# Reshaping an antibody interface, design by design

The surface this antibody Fv covers has three parts: a loop rich in tryptophan, a stretch where a lysine lies among aromatic residues, and a small helical patch of valine and methionine. They belong to the NADH:ubiquinone oxidoreductase intermediate-associated protein 30 domain-containing protein from Piscirickettsiaceae.

Target sequence, possibly one domain of the protein: MSHELHELYNQDFNKPAQWRFVSDGVMGGQSQGKVTLAERNESGCSCLEGQVSLANNGGFIQMQLDLQAFNDGEVYNAQGFDGLYLEVLGNSQEYSVHLRTTQLWLPWQSFRQSFKVTPQWQRIYLPFTDFESYKTFAKLDVHKLKRLGLLAIGREFEADVCVRSLGFYKNKTISV

Starting Fv: VH: QVQLVQSGAEVKKPGESVKVSCKASGYTFTSYFMHWVRQAPGQGLEWMGWIIPGNGDTQYNEKFKGRVTITADKSTSTAYMELSSLRSEDTAVYYCARQKYNDTYWGQGTTVTVSS VL: DIQMTQSPSSLSASVGDRVTITCKASQNIDKYLAWYQQKPGKAPKLLISSASILASGVPSRFSGSGSGTDFTLTISSLQPEDFATYFCQQSYTETYTFGQGTKVEIK

Predicted complex (target, then binder):
């Protein structure tokens, strides 16, 4: 199956916004980490690194990207795309992408989808239909995107995951 | 018009359980948070937890985790809070409150008295 | 948990006075703070949401300000019906917390 890609972010060529580190320290947690600029397997990337701790009702670290920076500060309308893609590499652990939209009133609500990484660069595809609502009855509205977070969450483990590019994709239908 | 009508006063003994109801009308019951908040005599407000009735998601104050259960019945538009293993310090007025974005509407309160 | 500390715990003021109540969060809660008014024997009533947004039907003498950790509720000219206890409350995390309350008494 082939995909038509719309690149938003590429570490080496197109980064109108920067990743921002956030931890559960904002809620009293003890997870430690950082976002670093790095080169991995000959590609420039941004890496989320650290140690997730469940202490003090915590349990995450993340790096966040403001999607509004790609639309002059306004919400991003992803109508017409089938999902997100990311090019990722890491320590063979499971991570999560969280989307926030204007539908969400509270900072702890999200739409989320998990994925696994390998030590080699891979493009992963995250269909919009596979995002699950967290602490909201709203369903993901792709017309209203505000922010993307990449999270190490939900258990104690060492986080090491890098992103070199991301954007949206369409599935192509191939006729015989 | 939003209304939250809570069940009547309860008198309980230590070790028993209490289940307080909160019947909602005048809005879409399934879509918004329903909170439970208590207030001991002469004391401040203490948040106990919330539920999203449409999907059953909950969150609890860690102080009450293991003793409190918050549920909702969509067919009757009624939320419930059950507190088990009651102690004298659980004597309080118990409120339900619906949160719709920035707007919060409170029930009338239910007095629960725990005495030996 | 995020602790919310109100000051003062109580105060006495005269009709017409400007009254200021503060609320301090133990960590940054951005703008996710509400103020409630509670009269004796009654349920609390929302006054202000998102630190500064006045709720529907609340008189304009009430105002809120602040962000981050320090927040203020102001009553510009105290009226007899403002005799009540006032609470702040954070919604920055999934686990809500209230301040301990400030009792406003009329001299």
């Amino acid at each position: 199956m082939s995909h038509e890609l719309h690149e938003l972010y590429n570490q080496d060529f197109n980064k109108p916004a920067q990743w921002r580190f956030v931890s559960d320290g904002v809620m009293g947690g003890q997870s430690q980490g950082k976002v670093t600029l790095a080169e991995r397997n000959e590609s420039g990337c941004s890496c989320l690194e650290g140690q997730v701790s469940l202490a003090n009702n915590g349990g995450f670290i993340q790096m966040q990207l403001d999607l509004q920076a790609f639309n002059d500060g306004e919400v991003y309308n992803a109508q017409g795309f089938d999902g997100l893609y990311l090019e990722v590499l890491g320590n063979s652990q499971e991570y999560s992408v969280h989307l926030r939209t204007t539908q969400l009133w509270l900072p702890w609500q999200s739409f989320r989808q998990s994925f696994k990484v390998t030590p080699q660069w891979q493009r992963i595809y995250l269909p919009f239909t596979d995002f699950e609502s967290y602490k909201t009855f709203a369903k993901l509205d792709v017309h209203k995107l505000k922010r993307l977070g990449l999270l190490a969450i939900g258990r104690e483990f060492e986080a090491d995951v890098c992103v070199r590019s991301l954007g949206f994709y369409k599935n192509k239908t191939i006729s015989v | 018009q939003v209304q939250l009508v809570q069940s009547g006063a309860e008198v309980k003994k230590p070790g028993e359980s209490v289940k307080v109801s909160c019947k909602a009308s005048g809005y879409t019951f399934t879509s918004y948070f329903m909170h439970w908040v208590r207030q001991a005599p002469g004391q401040g407000l203490e948040w106990m937890g919330w539920i999203i009735p449409g999907n059953g998601d909950t969150q609890y104050n860690e102080k009450f985790k293991g003793r409190v259960t918050i549920t909702a019945d969509k067919s009757t538009s009624t939320a419930y809070m059950e507190l088990s293993s009651l102690r004298s310090e659980d004597t309080a007025v118990y409120y339900c409150a619906r949160q719709k974005y920035n707007d919060t509407y409170w029930g009338q309160g239910t007095t629960v008295t725990v005495s030996s | 948990d995020i602790q919310m500390t109100q000051s003062p715990s109580s105060l006495s003021a005269s009709v017409g006075d400007r009254v200021t109540i503060t609320c301090k969060a133990s960590q940054n809660i951005d703008k996710y703070l509400a103020w409630y008014q509670q009269k004796p024997g009654k349920a609390p009533k929302l006054l202000i949401s998102s630190a500064s947004i006045l709720a529907s039907g609340v008189p304009s003498r009430f105002s809120g300000s602040g962000s981050g950790t320090d927040f203020t509720l102001t009553i510009s000219s105290l009226q007899p019906e403002d005799f009540a206890t006032y609470f702040c409350q954070q919604s920055y995390t999934e686990t809500y917390t209230f301040g301990q309350g400030t009792k406003v008494e009329i001299k």

All structures here are predicted, and the effect of each substitution is inferred from those predictions rather than measured. Binder residues are marked VH or VL and numbered sequentially along each chain. Each design is made from, and compared with, the best so far, called the parent.

## Design 1

Changing VL S to M at position 91 and Y to D at position 92 is disfavored by the calculation, so the parent stays. In its CDR-L3, VL S91 makes a backbone hydrogen bond to target W108, and VL Y92 rests against target V26 and P107. The variant cannot be placed reliably. Crowding by methionine and a charge beside nonpolar residues are both possible causes.

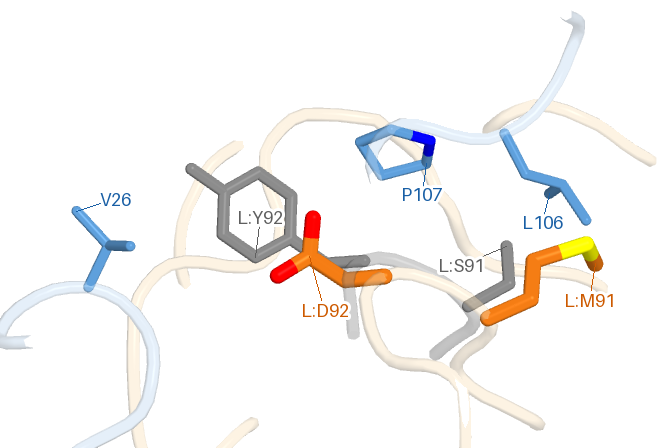
VL S to M at position 91 and Y to D at position 92 near target V26, L106 and P107, with old side chains gray, new ones orange and target residues blue. Only one of the repeated predictions is pictured each time, with dashes for its possible hydrogen bonds; the discussion ignores those that don't recur across predictions.

## Design 2

This design combines VH N to I at position 102 with VL Q to Y at position 27 and Y to E at position 32. It ranks lower and is dropped. In the parent, VH N102 grazes target W105, VL Q27 meets target M27 and hydrogen-bonds to the V26 backbone, and VL Y32 covers target P107. No dependable structure emerges, but aromatic rings pack well on proline, so the glutamate is a reasonable suspect.

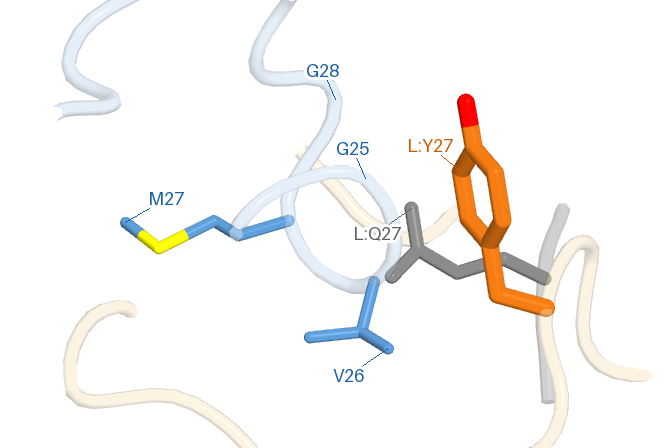
VL Q to Y at position 27 beside target G25 through G28.

## Design 3

VH G to Y at position 54 and N to M at position 102, with VL Y to F at position 96, rank lower, leaving the parent in place. VH G54 and N102 only brush target F137 and W105, respectively, while VL Y96 lies against target W108. With the variant's placement uncertain, added bulk and the missing hydroxyl cannot be told apart as causes.

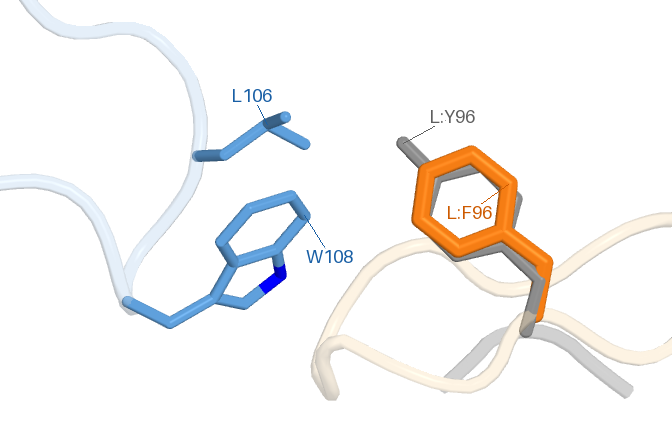
VL Y to F at position 96 near target L106 and W108.

## Design 4

VH Y to L at position 101, with VL Q to I at position 27 and T to F at position 93, ranks about level with the parent, which is retained. VH L101 still touches target W105 and VL I27 still touches target M27, but both positions lose their hydrogen bonding. VL F93 keeps the backbone bond to target W108 and reaches M27. New packing may offset the lost polar contacts.

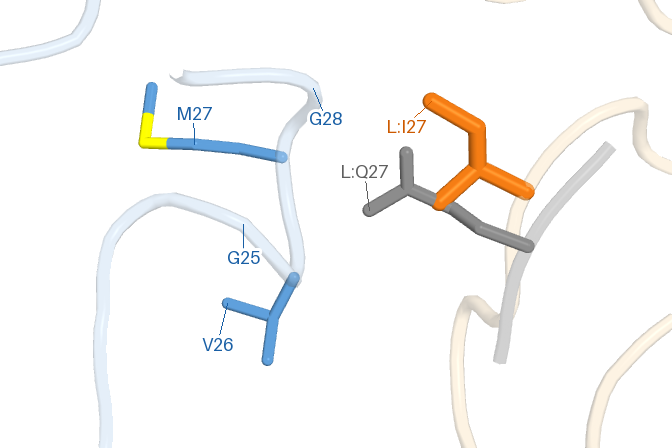
VL Q to I at position 27 alongside target G25 through G28.

## Design 5

Pairing VH I to T at position 52 with VL Y to Q at position 32 is disfavored, and neither is kept. The parent's VH I52 sits against target K135 and T136, and its VL Y32 against target P107. Smaller, more polar side chains may cover these surfaces poorly, though there is no trustworthy model to confirm it.

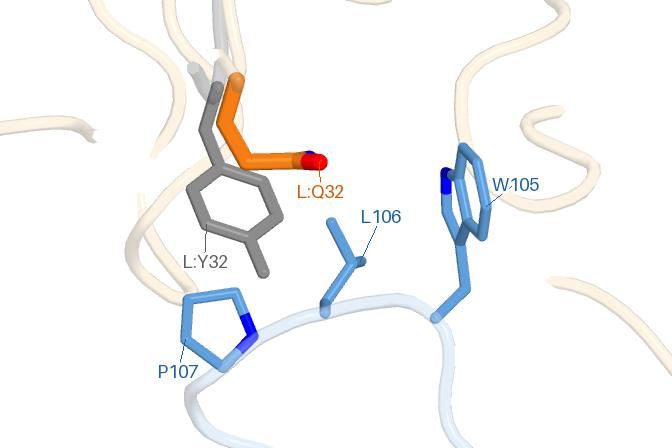
VL Y to Q at position 32, overlaid on the parent's pose near target W105, L106 and P107.

## Design 6

With VH G to L at position 54 and VL Y to D at position 32, the design ranks lower and is set aside. Its binding geometry is unresolved. Leucine adds bulk near target F137, and aspartate removes the ring from target P107. Every replacement of VL Y32 so far accompanies a decline, although none is tested alone.

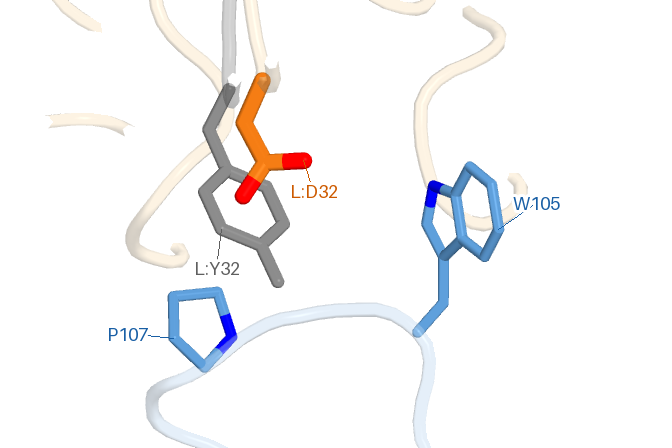
VL Y to D at position 32, superimposed on the parent's pose beside target W105 and P107.

## Design 7

VH D to Q at position 57 and D to K at position 103 join VL Q to F at position 27. The combination is favored by the calculation and becomes the parent.

Where VH D57 simply leans on target K135, the longer, neutral glutamine hydrogen-bonds to the backbone of S133 and K135. In CDR-L1, VL F27 gives up a hydrogen bond but spreads across target V26, M27 and G28, a nonpolar patch suited to a ring. VH position 103 makes no lasting contact in either form. Elsewhere, VH F33, I52 and K100 gain packing against target F137. No single substitution can claim the improvement.

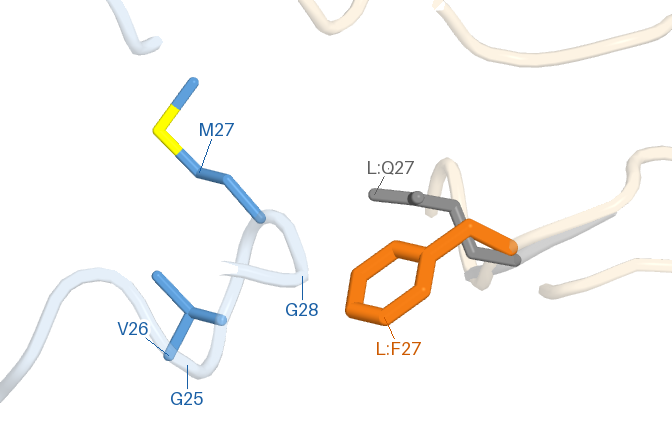
VL Q to F at position 27 by target G25 through G28, with the old binder laid onto the new pose.

## Design 8

Substituting VH I to F at position 52 and VL E to F at position 94 is strongly disfavored, so the parent stands. VH I52 fits against target K135, T136 and F137. VL E94 lies among target W108, Y134 and K135, hydrogen-bonding to Y134. The prediction settles on no clear arrangement, perhaps because a rigid ring is too bulky at one or both sites.

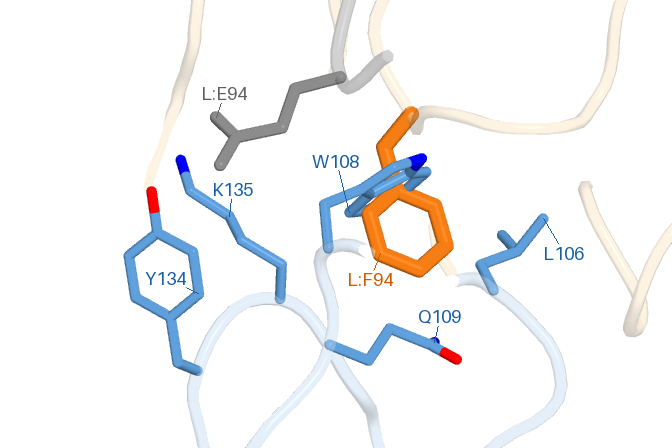
VL E to F at position 94, overlaid on the parent's pose near target W108, Y134 and K135.

## Design 9

VH N to G at position 55 and Q to R at position 59, plus VL Y to F at position 96, rank far lower and are discarded. Only the parent offers a reliable structure to reason from. Glycine removes the VH N55 amide that bonds to the target T136 backbone, and arginine brings positive charge near target K135. As in design 3, VL Y96 loses its hydroxyl beside target W108. Any of these could contribute.

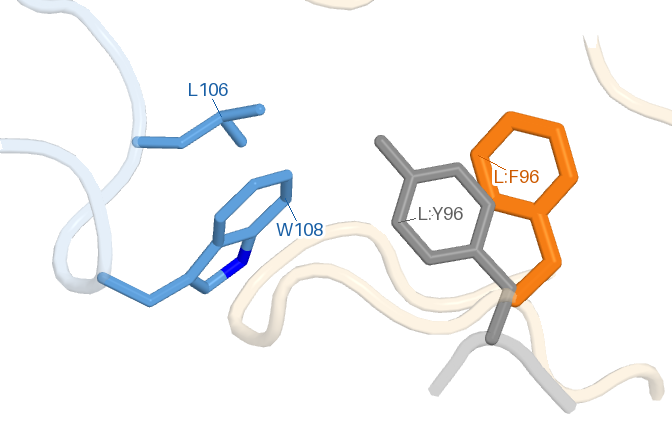
VL Y to F at position 96, placed on the parent's pose with target L106 and W108.

## Design 10

VH T to Y at position 58 and VL E to M at position 94 together rank higher, and both carry forward. VH Y58 preserves the backbone hydrogen bond to target K135, so its contacts reveal no advantage. VL M94 loses glutamate's hydrogen bond to target Y134 but still nestles among W108, Y134 and K135. A flexible, uncharged side chain may better suit those rings and the lysine's hydrocarbon stem.

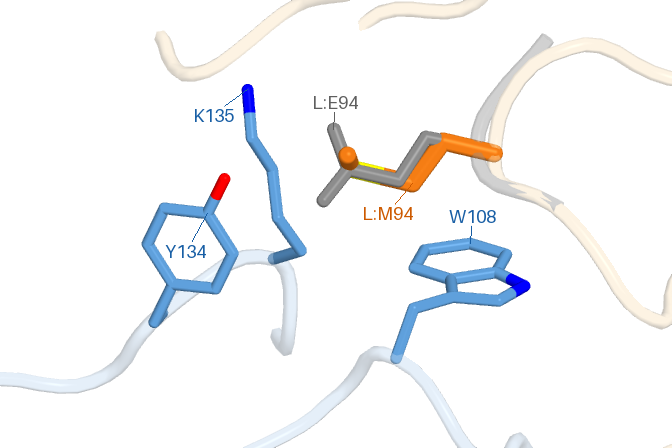
VL E to M at position 94 among target W108, Y134 and K135.

## Design 11

VL Y to G at position 32 with S to I at position 91 is heavily disfavored by the calculation, and the parent is unchanged. Glycine strips away the ring covering target L106 and P107. Branched isoleucine may distort the loop where VL S91 makes its backbone bond to target W108. Both explanations are tentative, since the variant has no convincing placement.

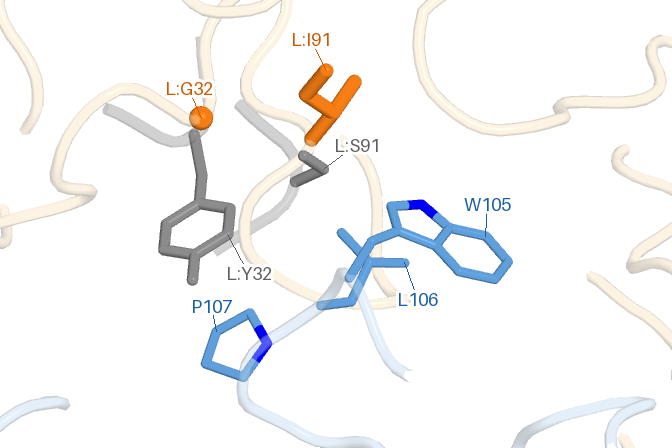
VL S to I at position 91 and Y to G at position 32, overlaid on the parent's pose near target W105, L106 and P107.

## Design 12

Changing VH Y to F at position 58 and VL S to R at position 91 ranks far lower, and neither is adopted. In the parent, these positions make backbone hydrogen bonds to target K135 and W108, respectively. The new complex is too uncertain to inspect. Still, methionine, isoleucine and arginine at VL position 91 all accompany declines, suggesting little room there.

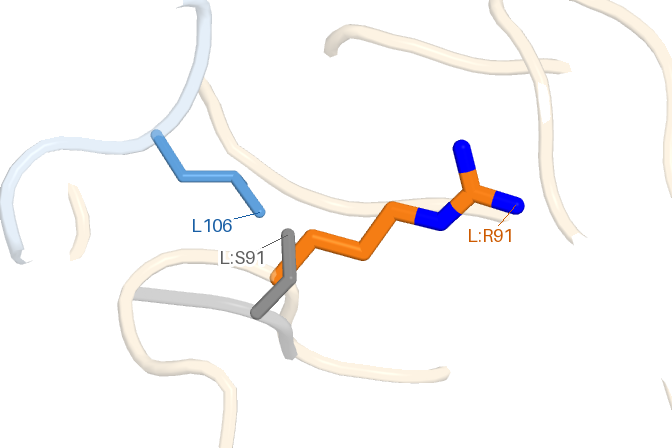
VL S to R at position 91, superimposed on the parent's pose beside target L106.

## Design 13

VH Q to D at position 57 and VL M to E at position 94 restore two starting residues. The calculation strongly disfavors this, so the parent remains. VH D57 bonds to the target K135 backbone but no longer to S133, while VL E94 regains its bond to target Y134. Losses also appear elsewhere: VH K100 leaves target F137, and VH Y101 and VL Y92 lose hydrogen bonds to target W105 and V26, respectively. The neutral pair appears to seat the whole interface better.

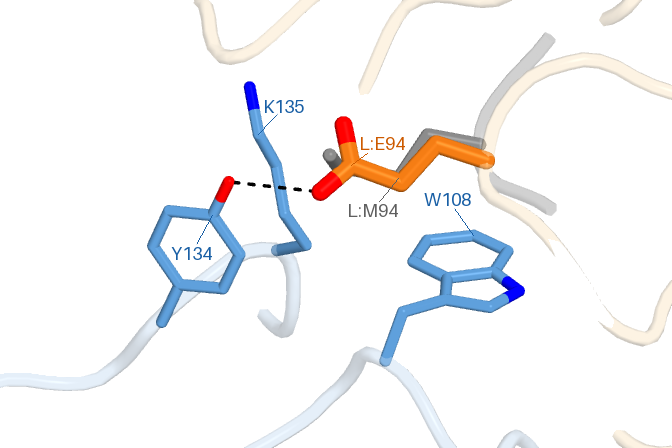
VL M to E at position 94 with target W108, Y134 and K135.

## Design 14

With VH Y to Q at position 101 and K to D at position 103, both in CDR-H3, the design ranks higher and becomes the parent. VH Q101 stays against target W105 without the earlier backbone bond, and VH D103 has no persistent target contact. VH F33 gains contact with target L106, while VL Y92 and M94 lose packing against target M27 and Y134, respectively. These contacts do not readily explain the gain.

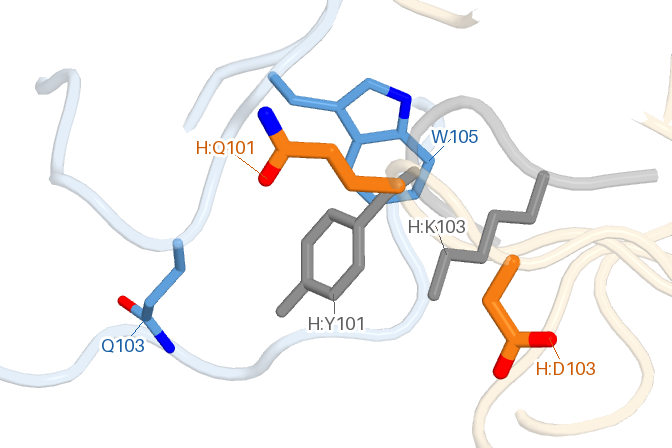
VH Y to Q at position 101 and K to D at position 103, shown with target Q103 and W105.

## Design 15

VH F to I at position 33 and Q to D at position 57, with VL M to E at position 94, rank far lower and are not kept. VH I33 retains target W105 and W108 but misses L106 and F137, and VH D57 loses the bond to target S133. VH I52 and K100 also leave target F137, and VL F27 leaves target M27. New contacts, including a salt bridge from VL E94 to target K135, apparently fail to compensate. Because the acidic pair alone fares badly in design 13, the isoleucine's share is unclear.

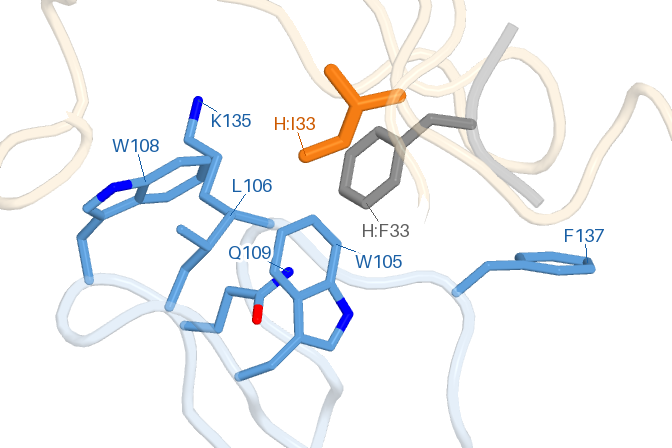
VH F to I at position 33 near target W105, L106, W108 and F137.

## The resulting binder

Design 14 is the overall best, ranking far higher than the start, with a confidently predicted interface. It carries VH D to Q at position 57, T to Y at position 58 and Y to Q at position 101, plus VL Q to F at position 27 and E to M at position 94.

Final sequence: VH: QVQLVQSGAEVKKPGESVKVSCKASGYTFTSYFMHWVRQAPGQGLEWMGWIIPGNGQYQYNEKFKGRVTITADKSTSTAYMELSSLRSEDTAVYYCARQKQNDTYWGQGTTVTVSS VL: DIQMTQSPSSLSASVGDRVTITCKASFNIDKYLAWYQQKPGKAPKLLISSASILASGVPSRFSGSGSGTDFTLTISSLQPEDFATYFCQQSYTMTYTFGQGTKVEIK

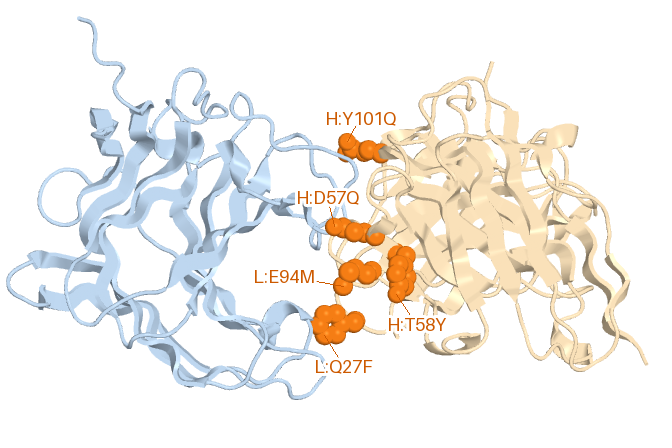
The final complex, with the target pale blue, the binder pale orange and side chains that differ from the start as orange spheres.

## What the predictions favor

Since substitutions always come in groups, preferences at single positions are inferences. Around target W105 through W108, the predictions favor keeping aromatic side chains at VH F33 and W50 and at VL Y32, Y92 and Y96. A small VL S91 and nearby T93 supply backbone hydrogen bonds, and VH position 101 can do without a ring.

Along target S133 through F137, they favor neutral amides at VH N55 and Q57 to bond with the backbone, compact nonpolar packing from VH I52, the backbone bond from VH Y58, and a flexible VL M94. The patch at target V26 and M27 suits phenylalanine at VL position 27.

The predictions argue against enlarging VL S91, removing the ring of VL Y32 or the hydroxyl of VL Y96, and pairing phenylalanines at VH position 52 and VL position 94. They also strongly disfavor acids together at VH position 57 and VL position 94, however inviting the positive charge of target K135 looks.